Q: What surface does this nanobody cover on its target, a SWIM-type domain-containing protein from Cytophagales?

Target: MHIDNFEQHIDTTIIERGFEYFEDDLVKDVEQVDQGEFNAIVTGNDNYEVYIRLDQDANIIEKDCNCPYDWGNTCKHEVALLFHIREHALHKQALSSIELRIMLDELSEEELRDFVFIALKKNHTLREDFTSKFG

Starting nanobody: QVQLVESGGGLVQAGGSLRLSCAASGSIISSYRVGWYRQAPGKQRELVAAILGTGFIKYADSVKGRFTISRDNAKNTVYLQMNSLKPGDTAVYYCNLKIYIGIRKFEYWGQGTQVTVSS

A: A mostly helical surface, where target F19, F22, F83, I102 and M103 lie among acidic residues such as E23, D25 and E87. All structures and outcomes here are computed, not measured. Numbering is sequential along each chain, not an antibody scheme.

Q: Each step alters the parent sequence, the best nanobody so far. Does S27V+G53E+I99F+R104K damage the interface?

A: Yes, predicted binding suffers badly. Binder G53 in CDR2 makes a backbone hydrogen bond to target E87, while the other replaced residues only graze the target. The variant has no reliable pose, leaving the cause unclear.

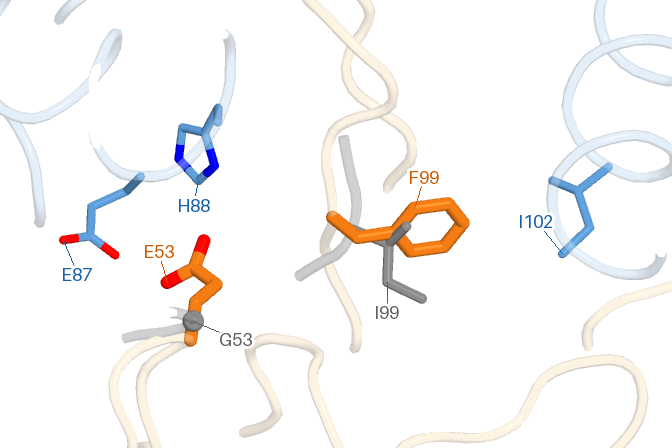
G53E and I99F near target E87, H88 and I102, with old side chains gray, new ones orange and target residues blue. Dashes in these pictures mark polar contacts in a single prediction; a bond that most other predictions lack is treated as absent in the text.

Q: Gain, loss or no change from L52I+T54G+F56Y+R104P?

A: A large predicted loss, with no trustworthy pose. In CDR2, L52 and F56 cover target F19 and F83, and T54 hydrogen-bonds to target E87. Disturbing them together may be too much.

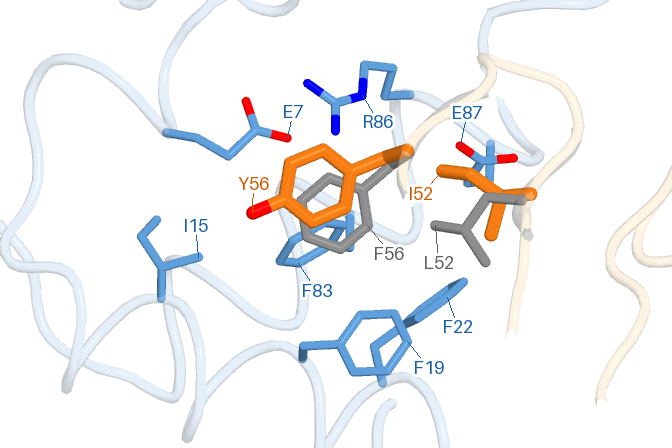
F56Y and L52I overlaid on the parent's pose, near target F19, F22 and F83.

Q: Is G53E+I101Y beneficial, detrimental or neutral?

A: Detrimental, in the prediction. Binder E53 gains a hydrogen bond to target H88 but sits near target E87, probably repelling it. In CDR3, Y101 keeps target L95 and M103 but loses the isoleucine's contact with target I102. Either swap could be responsible.

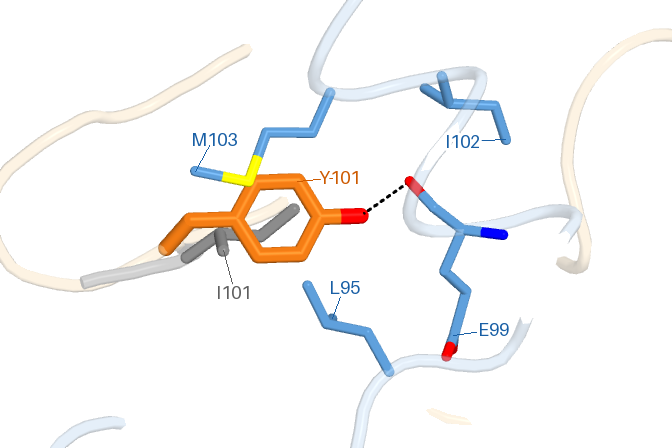
I101Y with target L95, E99, I102 and M103.

Q: Any binding penalty from K58Y+K105R?

A: None; it's a predicted bonus, and this becomes the parent sequence. Binder K58 rests only on target F19, whereas Y58 also lies against E16 and E20, hydrogen-bonding to E20. R105 retains the salt bridge to target D25. The tyrosine's wider coverage is the likelier explanation, though it isn't tested alone.

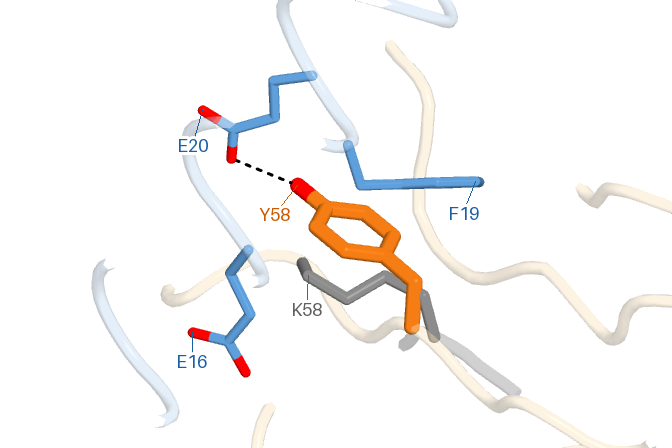
K58Y with target E16, F19 and E20.

Q: What's the outcome of Y58E+I101Q?

A: A steep predicted reduction, without a dependable pose. Binder E58 would bring negative charge toward target E16 and E20, and Q101 would put a polar group where isoleucine meets target I102 and M103.

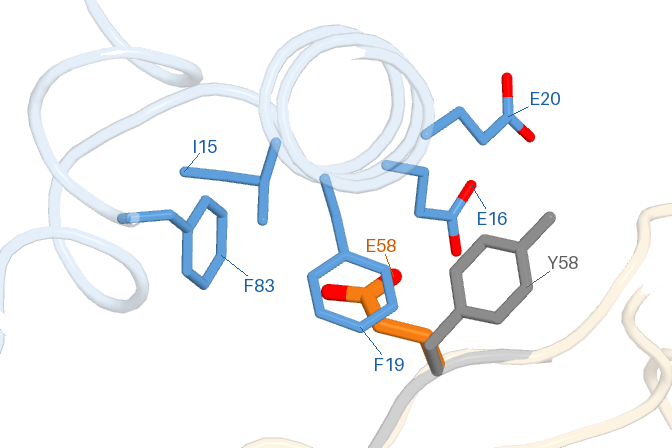
Y58E overlaid on the parent's pose, near target E16, F19 and E20.

Q: Would I regret ordering Y32S+F106Y?

A: Not really; predicted binding is about the same. CDR1's S32 gives up the tyrosine's hydrogen bond to target E99, which therefore looks dispensable. CDR3's Y106 covers target I102, M103 and E106 as phenylalanine does. Neither swap is kept.

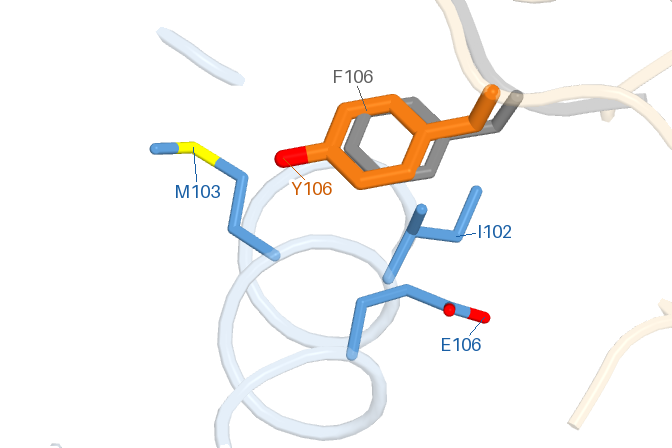
F106Y with target I102, M103 and E106.

Q: Does Y100K+I101N harm the interface?

A: Yes, severely in the model, and no convincing pose emerges. Binder Y100 lies against target F22, E87 and H88, and I101 against target I102 and M103. Polar replacements plausibly weaken both patches.

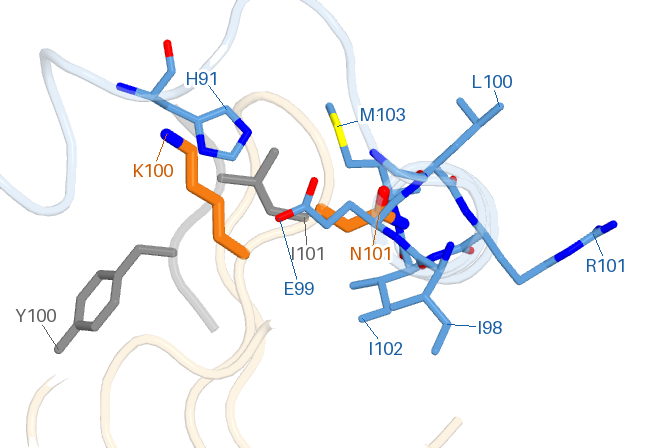
Y100K and I101N overlaid on the parent's pose, near target E99, I102 and M103.

Q: Gain, loss or no change from R33L+F56L+I101T+Y108R?

A: A heavy predicted loss, with the pose unresolved. The swaps remove binder R33's salt bridge to target E23, F56's ring against target F19 and F83, and some of I101's hydrophobic bulk. Y108 makes only marginal contact. Their effects can't be separated.

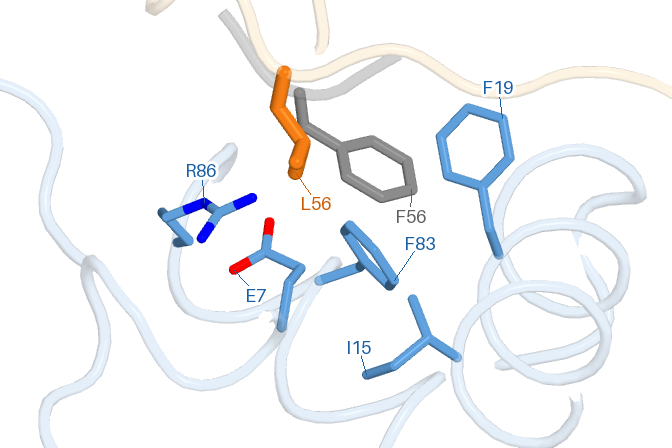
F56L overlaid on the parent's pose, near target I15, F19 and F83.

Q: Which label fits I103K+R104E: beneficial, detrimental or neutral?

A: Neutral, as predicted, so the parent sequence stays. Both CDR3 positions merely brush target H88 before and after, which probably explains why even a charge reversal is tolerated.

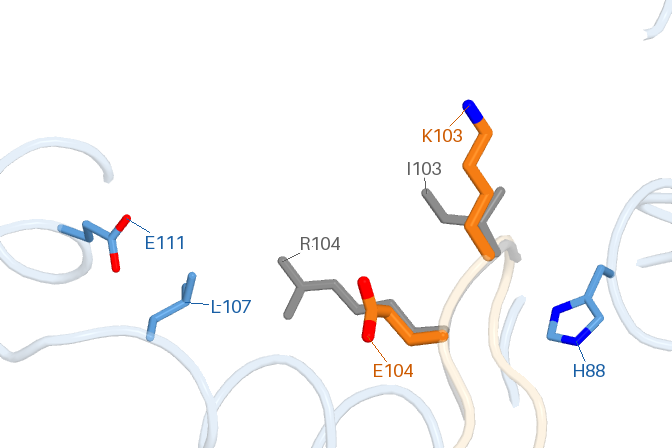
R104E and I103K near target H88, L107 and E111.

Q: Is there a penalty for R33K+F106P?

A: Yes, a predicted penalty. Binder K33 preserves the salt bridge to target E23, but P106 loses target I102 and M103, and binder R105's bridge to target D25 disappears. Proline may both remove packing and reshape CDR3.

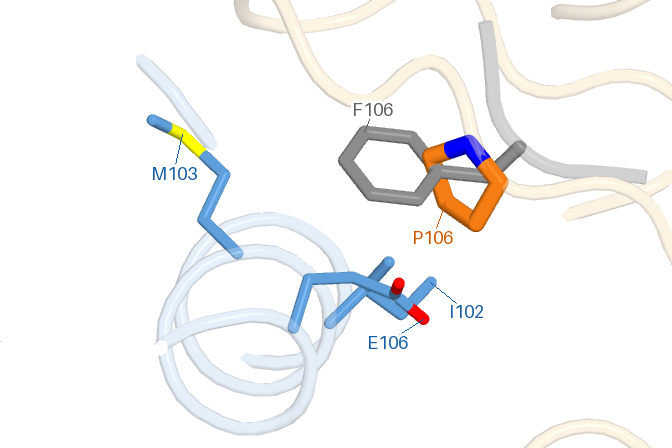
F106P with target I102, M103 and E106.

Q: What comes of I28V+Y100H+G102Y+I103H?

A: No meaningful predicted shift, and nothing is kept. Binder V28 still touches target I98, while H103 has no stable contact. H100 keeps only target H88, but Y102 trades glycine's backbone bond to H88 for packing on target L95 and M103. Gains and losses may cancel.

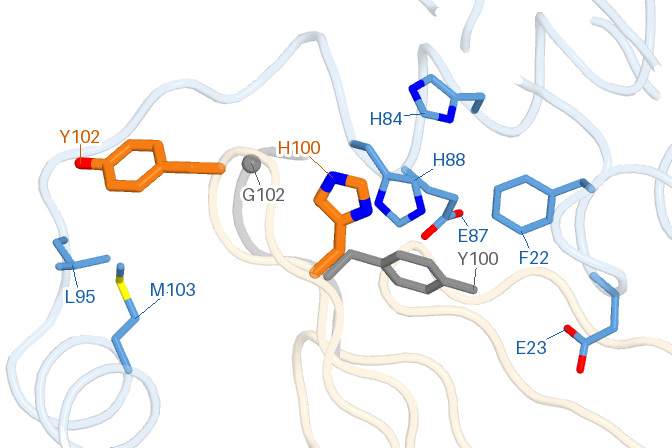
Y100H and G102Y near target F22, H88, L95 and M103.

Q: Would I regret ordering I29V+R33M+F56Y+R105K?

A: No, predicted binding improves, making this the parent sequence. Binder M33 exchanges arginine's salt bridge with target E23 for packing on target F19, while framework Y37 and L47 now engage E23. Y56 keeps the phenylalanine's contacts, K105 still pairs with target D25, and position 29 stays off the interface. Better burial of F19 may help, but no swap is isolated.

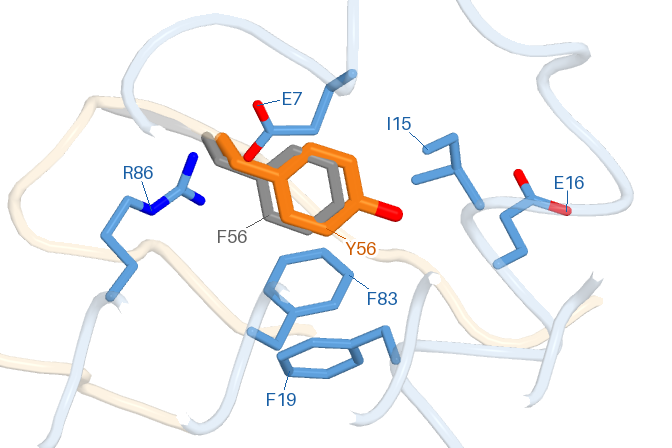
F56Y with target E7, I15, F19 and F83.

Q: Does S27W+L52K damage the interface?

A: Yes, predicted binding drops sharply. Binder W27 makes fuller contact with target I98, and K52 forms a salt bridge to target E87 but loses leucine's contact with target F83. A charge beside those aromatic rings may cost more than the bridge returns.

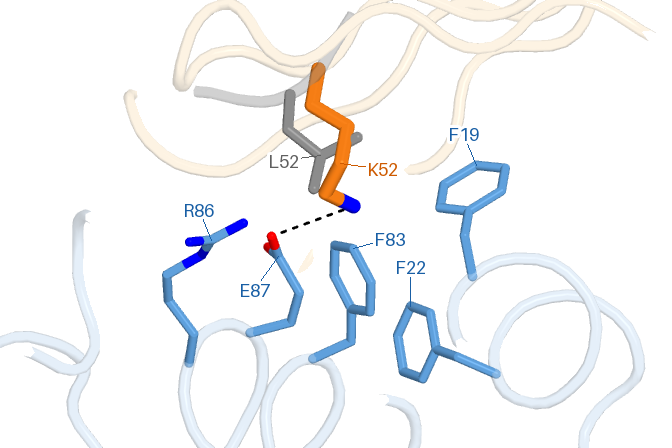
L52K with target F19, F22, F83 and E87.

Q: Gain, loss or no change from Y32Q+I103Q?

A: Essentially no predicted change, so the parent sequence stands. Binder Q32 lets go of target E99, as serine does, and position 103 remains peripheral. Neither side chain seems essential.

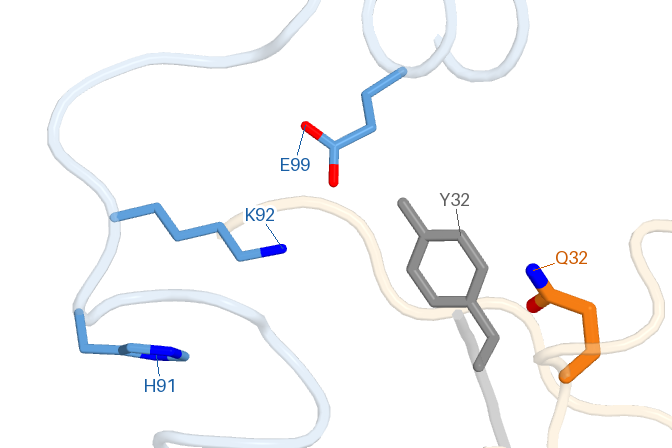
Y32Q near target H91, K92 and E99.

Q: Is T54V+Y58H+Y100T+Y108H beneficial, detrimental or neutral?

A: Detrimental, by prediction. Binder V54 still meets target R86, and H108 still bonds to target E106. However, H58 loses the hydrogen bond to target E20, and T100 keeps target H88 but loses F22 and E87. Those losses may add up.

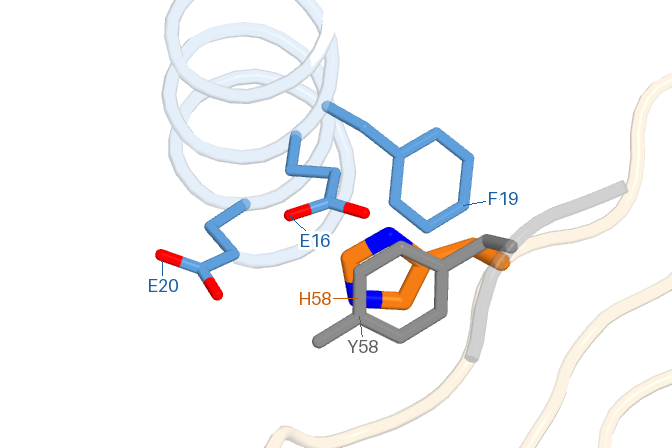
Y58H with target E16, F19 and E20.

Q: Any penalty from L52M+Y56V?

A: Yes, a large predicted one, with no credible pose. Binder L52 and Y56 both cover target F19 and F83. Flexible methionine and small valine probably can't fill that space the same way.

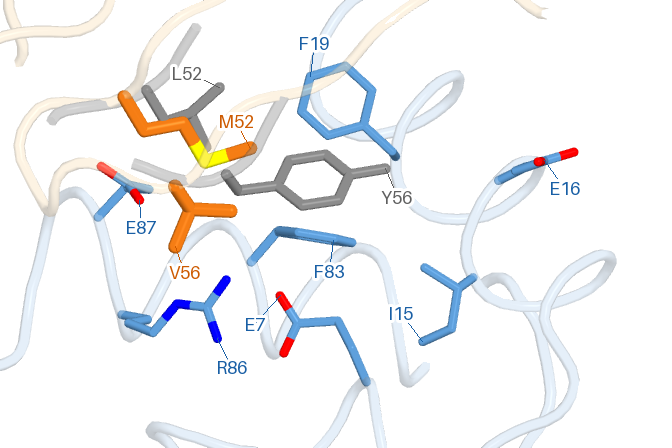
L52M and Y56V near target I15, F19 and F83.

Q: What's the outcome of T54Q+K105A?

A: A large predicted reduction, and the pose is uncertain. Alanine cannot make binder K105's salt bridge to target D25, and glutamine may crowd the spot where T54 meets target R86.

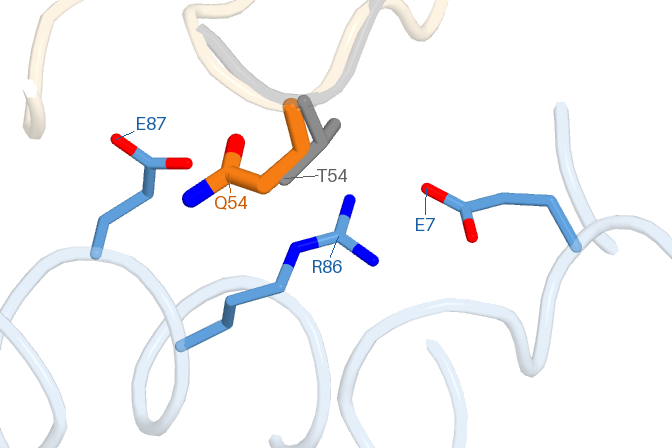
T54Q overlaid on the parent's pose, near target E7, R86 and E87.

Q: Which design is best overall?

A: The parent sequence from step 12, carrying I29V+R33M+F56Y+K58Y, with position 105 back to lysine. It is predicted to bind far better than the start, with a confidently modelled interface.

Final nanobody: QVQLVESGGGLVQAGGSLRLSCAASGSIVSSYMVGWYRQAPGKQRELVAAILGTGYIYYADSVKGRFTISRDNAKNTVYLQMNSLKPGDTAVYYCNLKIYIGIRKFEYWGQGTQVTVSS

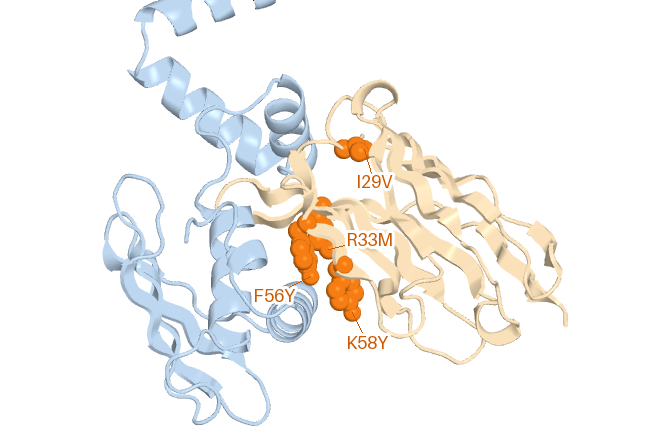
The final complex, with the target pale blue, the binder pale orange and side chains differing from the start as orange spheres.

Q: What does this target want from a binder?

A: The predictions favor close packing around target F19 and F83: binder leucine at 52, an aromatic at 56, tyrosine at 58 reaching target E20, and possibly methionine at 33. In CDR3, they favor isoleucine at 101 and an aromatic at 106 against target I102, a ring at 100 beside target H88, and lysine or arginine at 105 for target D25. Binder positions 32, 103 and 104 look more forgiving.

They disfavor acids at binder 53 and 58, charge at 52, smaller side chains at 56, polar ones at 101 and proline at 106. These swaps all come in combinations, so each lesson remains an inference.